# Side-chain swaps in an antibody Fv against an SGNH domain-containing protein

The target is an SGNH domain-containing protein from *Caenorhabditis tropicalis*.

Target sequence: MKNSMDGSKLQAQRQNLISQIDELVEERNSHLSRIDEFSEAKVFDLHWFSLNGALKFVRKIQKAMENSSKRFSQRQEVTLITGWNNRIPWNTSIKTTLLDIYGDAIRVAENNPGRLIWSFEKKWTYADHLF

Starting VH and VL, each numbered sequentially: VH: EVKLEESGGGLVQPGGSMKLSCAASGFTRNLRKRDWVRQSPEKGLEWVAEINKKDGGIAIHYAESVKGRFTVSRDDSKSSVYLQMNSLRAEDTGIYYCSGYYRAYWGQGTLVTVSA VL: QVVLTQSPGIMSASPGEKVTITCSASSSSNLMYWFQQKPGTSPKLWIYSISFLASGVPARFRGSGSGTSYSLTISRMEAEDAATYYCQQKYNDTRTFGGGTKLEIK

All structures and binding outcomes described here are computed, not measured.

## Trial 1: asparagine in place of VH Asp55, glycine in place of VH Tyr102

The pair is predicted to bind better and becomes the parent sequence. In CDR-H2, Asp55 only grazes target Val108, whereas asparagine hydrogen-bonds to its backbone, plausibly because an amide can donate a hydrogen bond. In CDR-H3, glycine gives up the ring's packing against target Tyr102 and Asp104, while neighbouring VH Tyr101 gains contact with target Ala105. Neither swap can be credited alone.

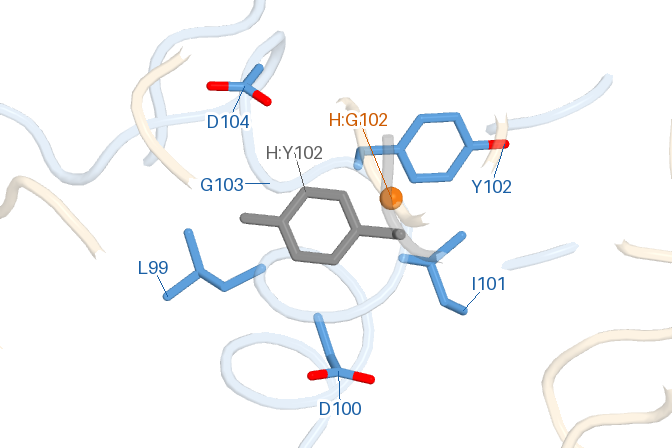
Glycine in place of VH Tyr102 near target Asp100, Tyr102 and Asp104, with the old side chain gray, the new residue orange and the target blue. Dashes in these pictures mark polar contacts in a single prediction; the discussion ignores those that don't recur across predictions.

## Trial 2: phenylalanine in place of VL Leu31

Predicted binding is far weaker than for the parent sequence. This CDR-L1 leucine rests against target Thr97 and Asp100, and the variant cannot be placed reliably. A rigid ring may be too bulky against this helix.

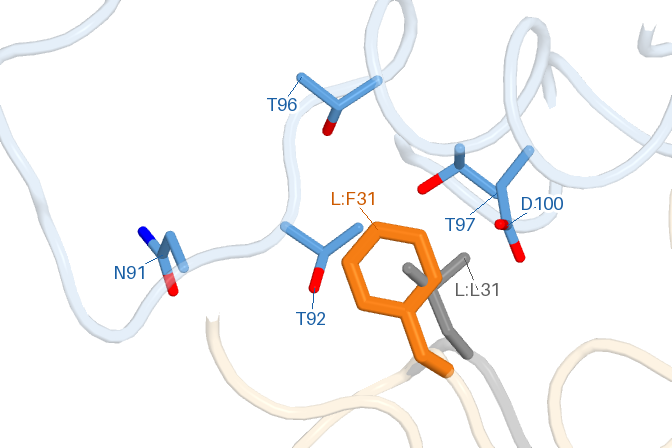
Phenylalanine in place of VL Leu31, beside target Thr96, Thr97 and Asp100.

## Trial 3: lysine and glycine in place of VH Arg29 and Asn55; histidine and leucine in place of VL Phe52 and Asn92

Together these swaps are predicted to be severely damaging. VH position 29 loses a salt bridge to target Glu121 and a hydrogen bond to the Asp104 backbone, and VH position 55 loses its bond to target Val108. VL His52 hydrogen-bonds to target Asn52 but no longer covers Lys56 and Arg59, and VL Leu92 makes no lasting contact. The Fv shifts, separating VH Arg103 from target Asp100. Any of these losses could contribute.

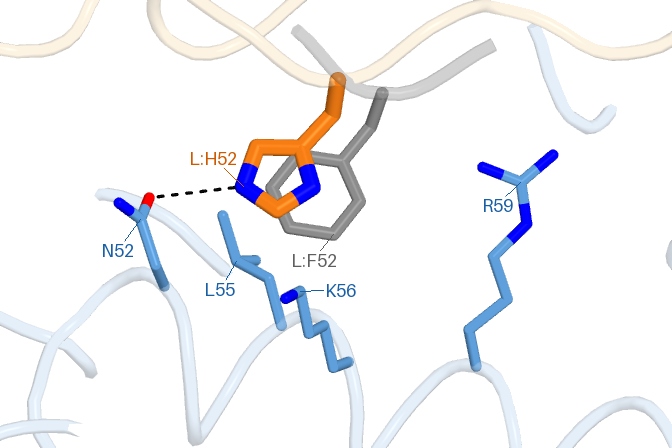
Histidine in place of VL Phe52, with target Asn52, Leu55, Lys56 and Arg59.

## Trial 4: tyrosine and aspartate in place of VH Arg32 and Gly102; phenylalanine and glycine in place of VL Tyr48 and Asp93

This variant is predicted to bind far worse, and its position on the target is uncertain. In the parent sequence, VH Arg32 contacts target Asp104, VL Tyr48 hydrogen-bonds to target Arg59, and VL Asp93 has no stable partner. The new VH aspartate might be repelled by target Asp100 and Asp104, though its effect is not isolated.

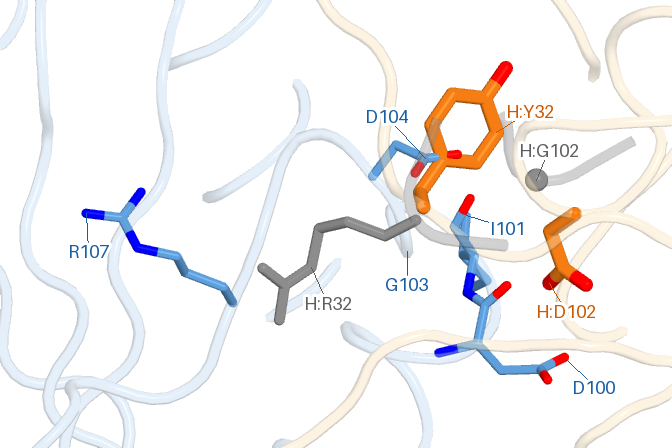
Tyrosine and aspartate in place of VH Arg32 and Gly102, overlaid on the parent pose near target Asp100, Asp104 and Arg107.

## Trial 5: isoleucine in place of VH Lys33

The swap greatly weakens predicted binding, leaving no dependable model of the complex. This CDR-H1 lysine forms a salt bridge with target Asp100, and its backbone hydrogen-bonds to target Asp104. Isoleucine removes the charge, apparently without compensation in this background.

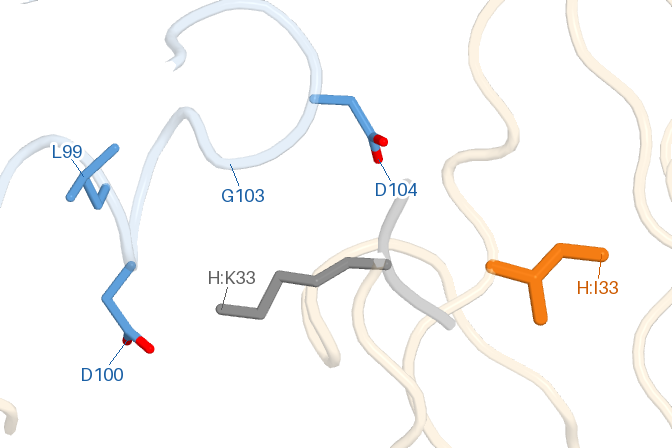
Isoleucine in place of VH Lys33, overlaid on the parent pose near target Asp100, Gly103 and Asp104.

## Trial 6: valine, lysine and isoleucine in place of VH Leu31, Arg32 and Lys33; aspartate in place of VL Asn92

Predicted binding is weaker, so the parent sequence stays. VH Lys32 still lies against target Asp104, but VH Val31 leaves it, and the backbone bonds to it from VH positions 32, 33 and 101 disappear. Neither VH Ile33 nor VL Asp92 holds a contact. As the Fv shifts, VH Arg34 pairs with target Asp100, perhaps partly replacing the lost salt bridge.

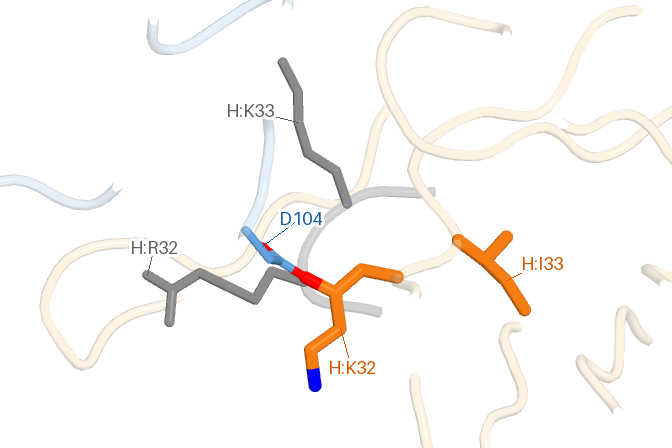
Lysine and isoleucine in place of VH Arg32 and Lys33 near target Asp104, with the parent overlaid on the new pose.

## Trial 7: valine in place of VL Ala54

Valine is predicted to be advantageous and is carried forward. Alanine at this CDR-L2 position makes no persistent contact, while valine just reaches target Leu130. Extra hydrophobic surface may help, but the touch is light and VH Tyr101 loses contact with target Ala105, so the contacts explain the gain poorly.

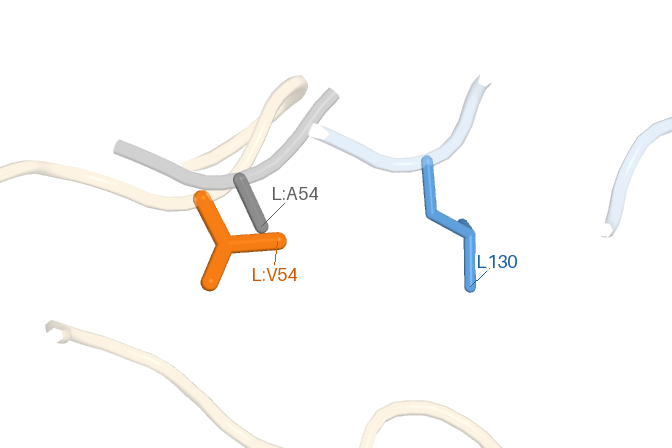
Valine in place of VL Ala54, beside target Leu130.

## Trial 8: isoleucine in place of VH Lys33, glutamine in place of VL Asn92

The pair is predicted to bind far worse than the new parent sequence, and no reliable arrangement emerges. VL Asn92 only brushes target Trp90, so losing the salt bridge from VH Lys33 to target Asp100 is the likelier cause, as in trial 5.

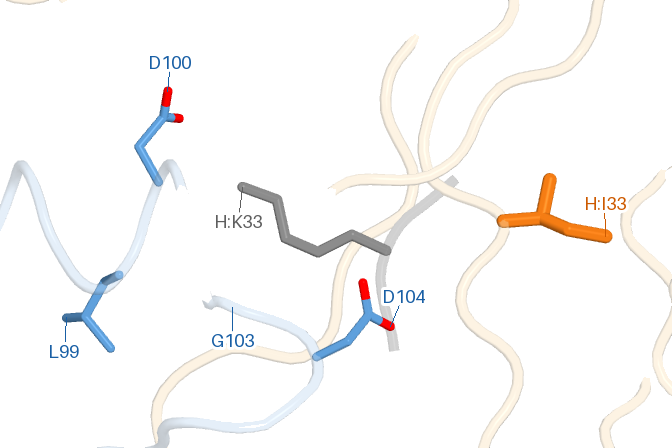
Isoleucine in place of VH Lys33, superposed on the parent pose beside target Leu99, Asp100 and Asp104.

## Trial 9: threonine and valine in place of VL Ser28 and Ser49

These swaps are predicted to be tolerated, with binding about unchanged, and are not kept. VL Val49 settles against target Leu55, Thr97 and Ile101, which serine only skims. However, backbone hydrogen bonds from VL position 28 to target Asn91 and from VL Leu53 to target Arg59 are lost. VH Arg29 picks up contacts with target Asp104 and Ser119, and the gains and losses may cancel.

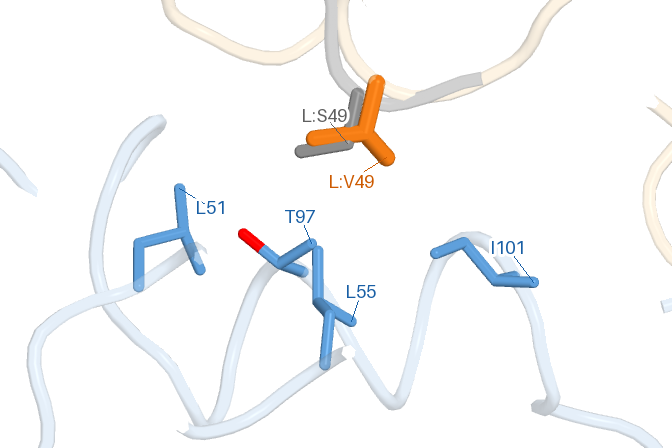
Valine in place of VL Ser49, among target Leu51, Leu55, Thr97 and Ile101.

## Trial 10: isoleucine, lysine and isoleucine in place of VH Leu31, Arg32 and Lys33; valine in place of VL Tyr91

The combination is predicted to be damaging. VH Ile31 and Lys32 scarcely reach target Asp104, VH Ile33 disengages, and the same three backbone bonds vanish as in trial 6. VL Val91 also forfeits the tyrosine's aromatic packing against target Trp90, so either chain could be responsible.

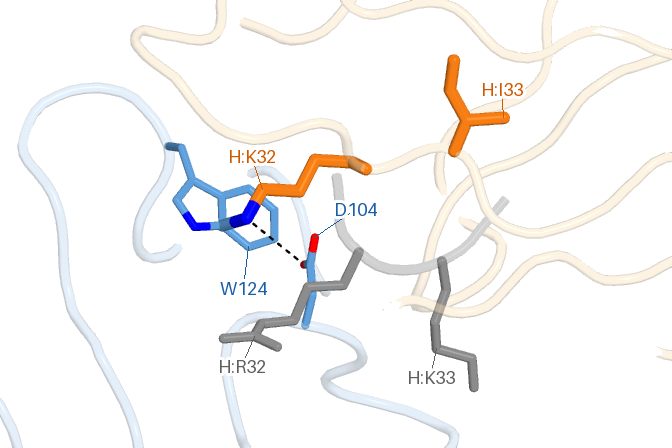
Lysine and isoleucine in place of VH Arg32 and Lys33 near target Asp104 and Trp124, with the parent overlaid on the new pose.

## Trial 11: histidine and glycine in place of VL Phe52 and Asn92

With both swaps, predicted binding is weaker. Histidine again gains a hydrogen bond to target Asn52 while losing Lys56 and Arg59, and glycine keeps a marginal contact with target Trp90. Phenylalanine's larger, nonpolar ring may better suit the aliphatic stems of those basic residues. Contacts around target Leu130 and Phe131 also rearrange, leaving the cause uncertain.

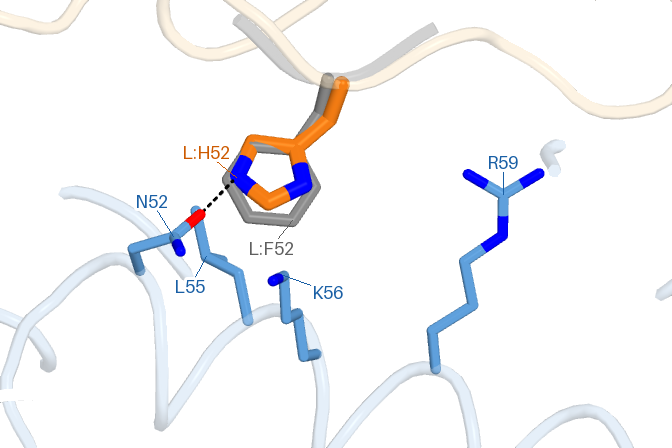
Histidine in place of VL Phe52, facing target Asn52, Leu55, Lys56 and Arg59.

## Trial 12: lysine, isoleucine and glutamine in place of VH Arg32, Lys33 and Lys54; histidine in place of VL Ser28

This variant is predicted to bind better, and all four swaps enter the parent sequence. VH Ile33 gives up the salt bridge to target Asp100 but now nestles against Gly103, and both it and VH Lys32 keep their backbone bonds to target Asp104. VH Gln54 lightly meets target Leu99, Gly103 and Ile106, whereas lysine has no stable contact. VL His28 preserves the backbone bond to target Asn91, and VH Arg29 gains a bond to the backbone of target Ser119.

Unlike trials 6 and 10, this one retains VH Leu31. That leucine or the new glutamine may help seat CDR-H1, but no swap here can be singled out.

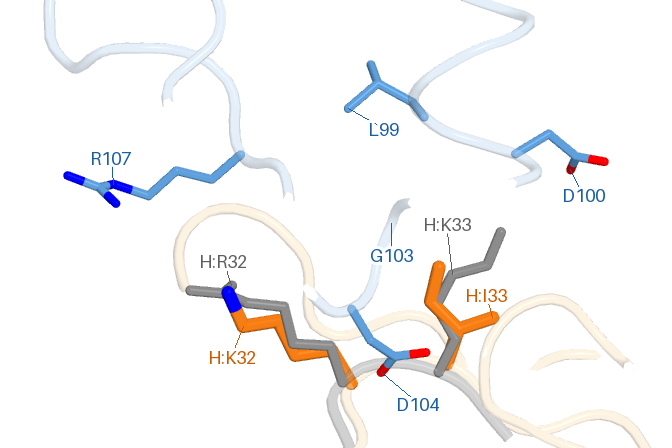
Lysine and isoleucine in place of VH Arg32 and Lys33, with target Asp100, Gly103, Asp104 and Arg107.

## Trial 13: methionine in place of VH Leu31

The methionine variant is predicted to bind worse. Leucine's faint contact with target Asp104 disappears, VH Thr28 leaves target Thr125, and VH Ile33 loses its hold on target Gly103 and Asp104. These wider losses suggest that leucine supports the loop's shape.

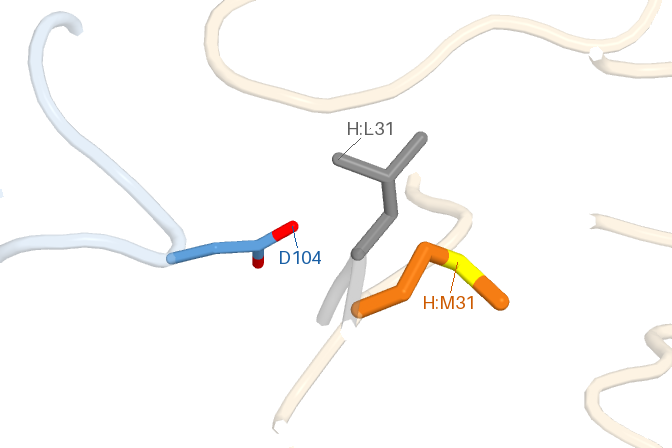
Methionine in place of VH Leu31, near target Asp104.

## Trial 14: aspartate in place of VH Gly26, arginine in place of VL Tyr48

Predicted binding is much weaker, and the Fv has no trustworthy placement. The framework tyrosine lies against target Ile101 and Phe131, a hydrophobic patch probably ill suited to arginine. VH Gly26 only grazes target Thr125, but replacing it could also restrict the CDR-H1 backbone.

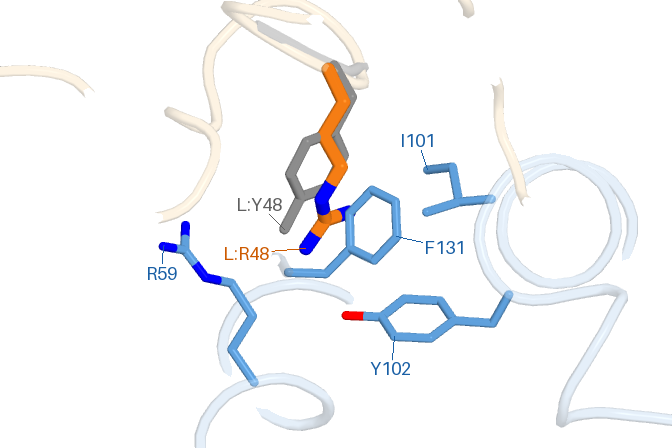
Arginine in place of VL Tyr48, overlaid on the parent pose near target Arg59, Ile101, Tyr102 and Phe131.

## The final design and what the predictions favor

The best design comes from trial 12 and is predicted to bind far better than the start, with a confidently modelled interface. It carries VH Lys32, Ile33, Gln54, Asn55 and Gly102, with VL His28 and Val54.

Final sequence: VH: EVKLEESGGGLVQPGGSMKLSCAASGFTRNLKIRDWVRQSPEKGLEWVAEINKQNGGIAIHYAESVKGRFTVSRDDSKSSVYLQMNSLRAEDTGIYYCSGYGRAYWGQGTLVTVSA VL: QVVLTQSPGIMSASPGEKVTITCSASSHSNLMYWFQQKPGTSPKLWIYSISFLVSGVPARFRGSGSGTSYSLTISRMEAEDAATYYCQQKYNDTRTFGGGTKLEIK

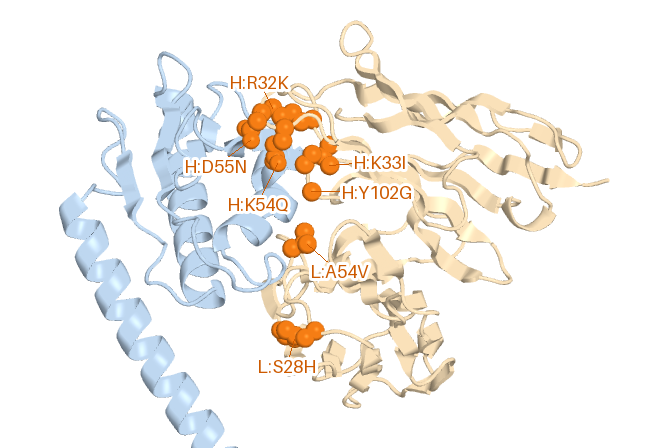
The final complex, with the target pale blue, the Fv pale orange and side chains that differ from the start as orange spheres.

The predictions favor a binder centred on two acidic residues of the target. Asp100 takes salt bridges from VH Arg103, VL Lys90 and VL Arg95, plus a hydrogen bond from VL Tyr33. Asp104 takes backbone hydrogen bonds from VH positions 32, 33 and 101, so loop geometry appears to matter, with leucine preferred at VH 31. An amide at VH 55, bonding to the backbone of target Val108, is favored together with glycine at VH 102.

Around this polar centre, the models prefer aromatic and aliphatic side chains: VL Leu31 against target Thr97, VL Tyr48 against Ile101 and Phe131, VL Phe52 along the helix from Asn52 to Arg59, and VL Val54 against Leu130.

They disfavor phenylalanine at VL 31, methionine at VH 31, and isoleucine at VH 33 unless the loop keeps its bonds to target Asp104. Combined swaps argue more tentatively against an acid at VH 102, a charge at VL 48 and histidine at VL 52.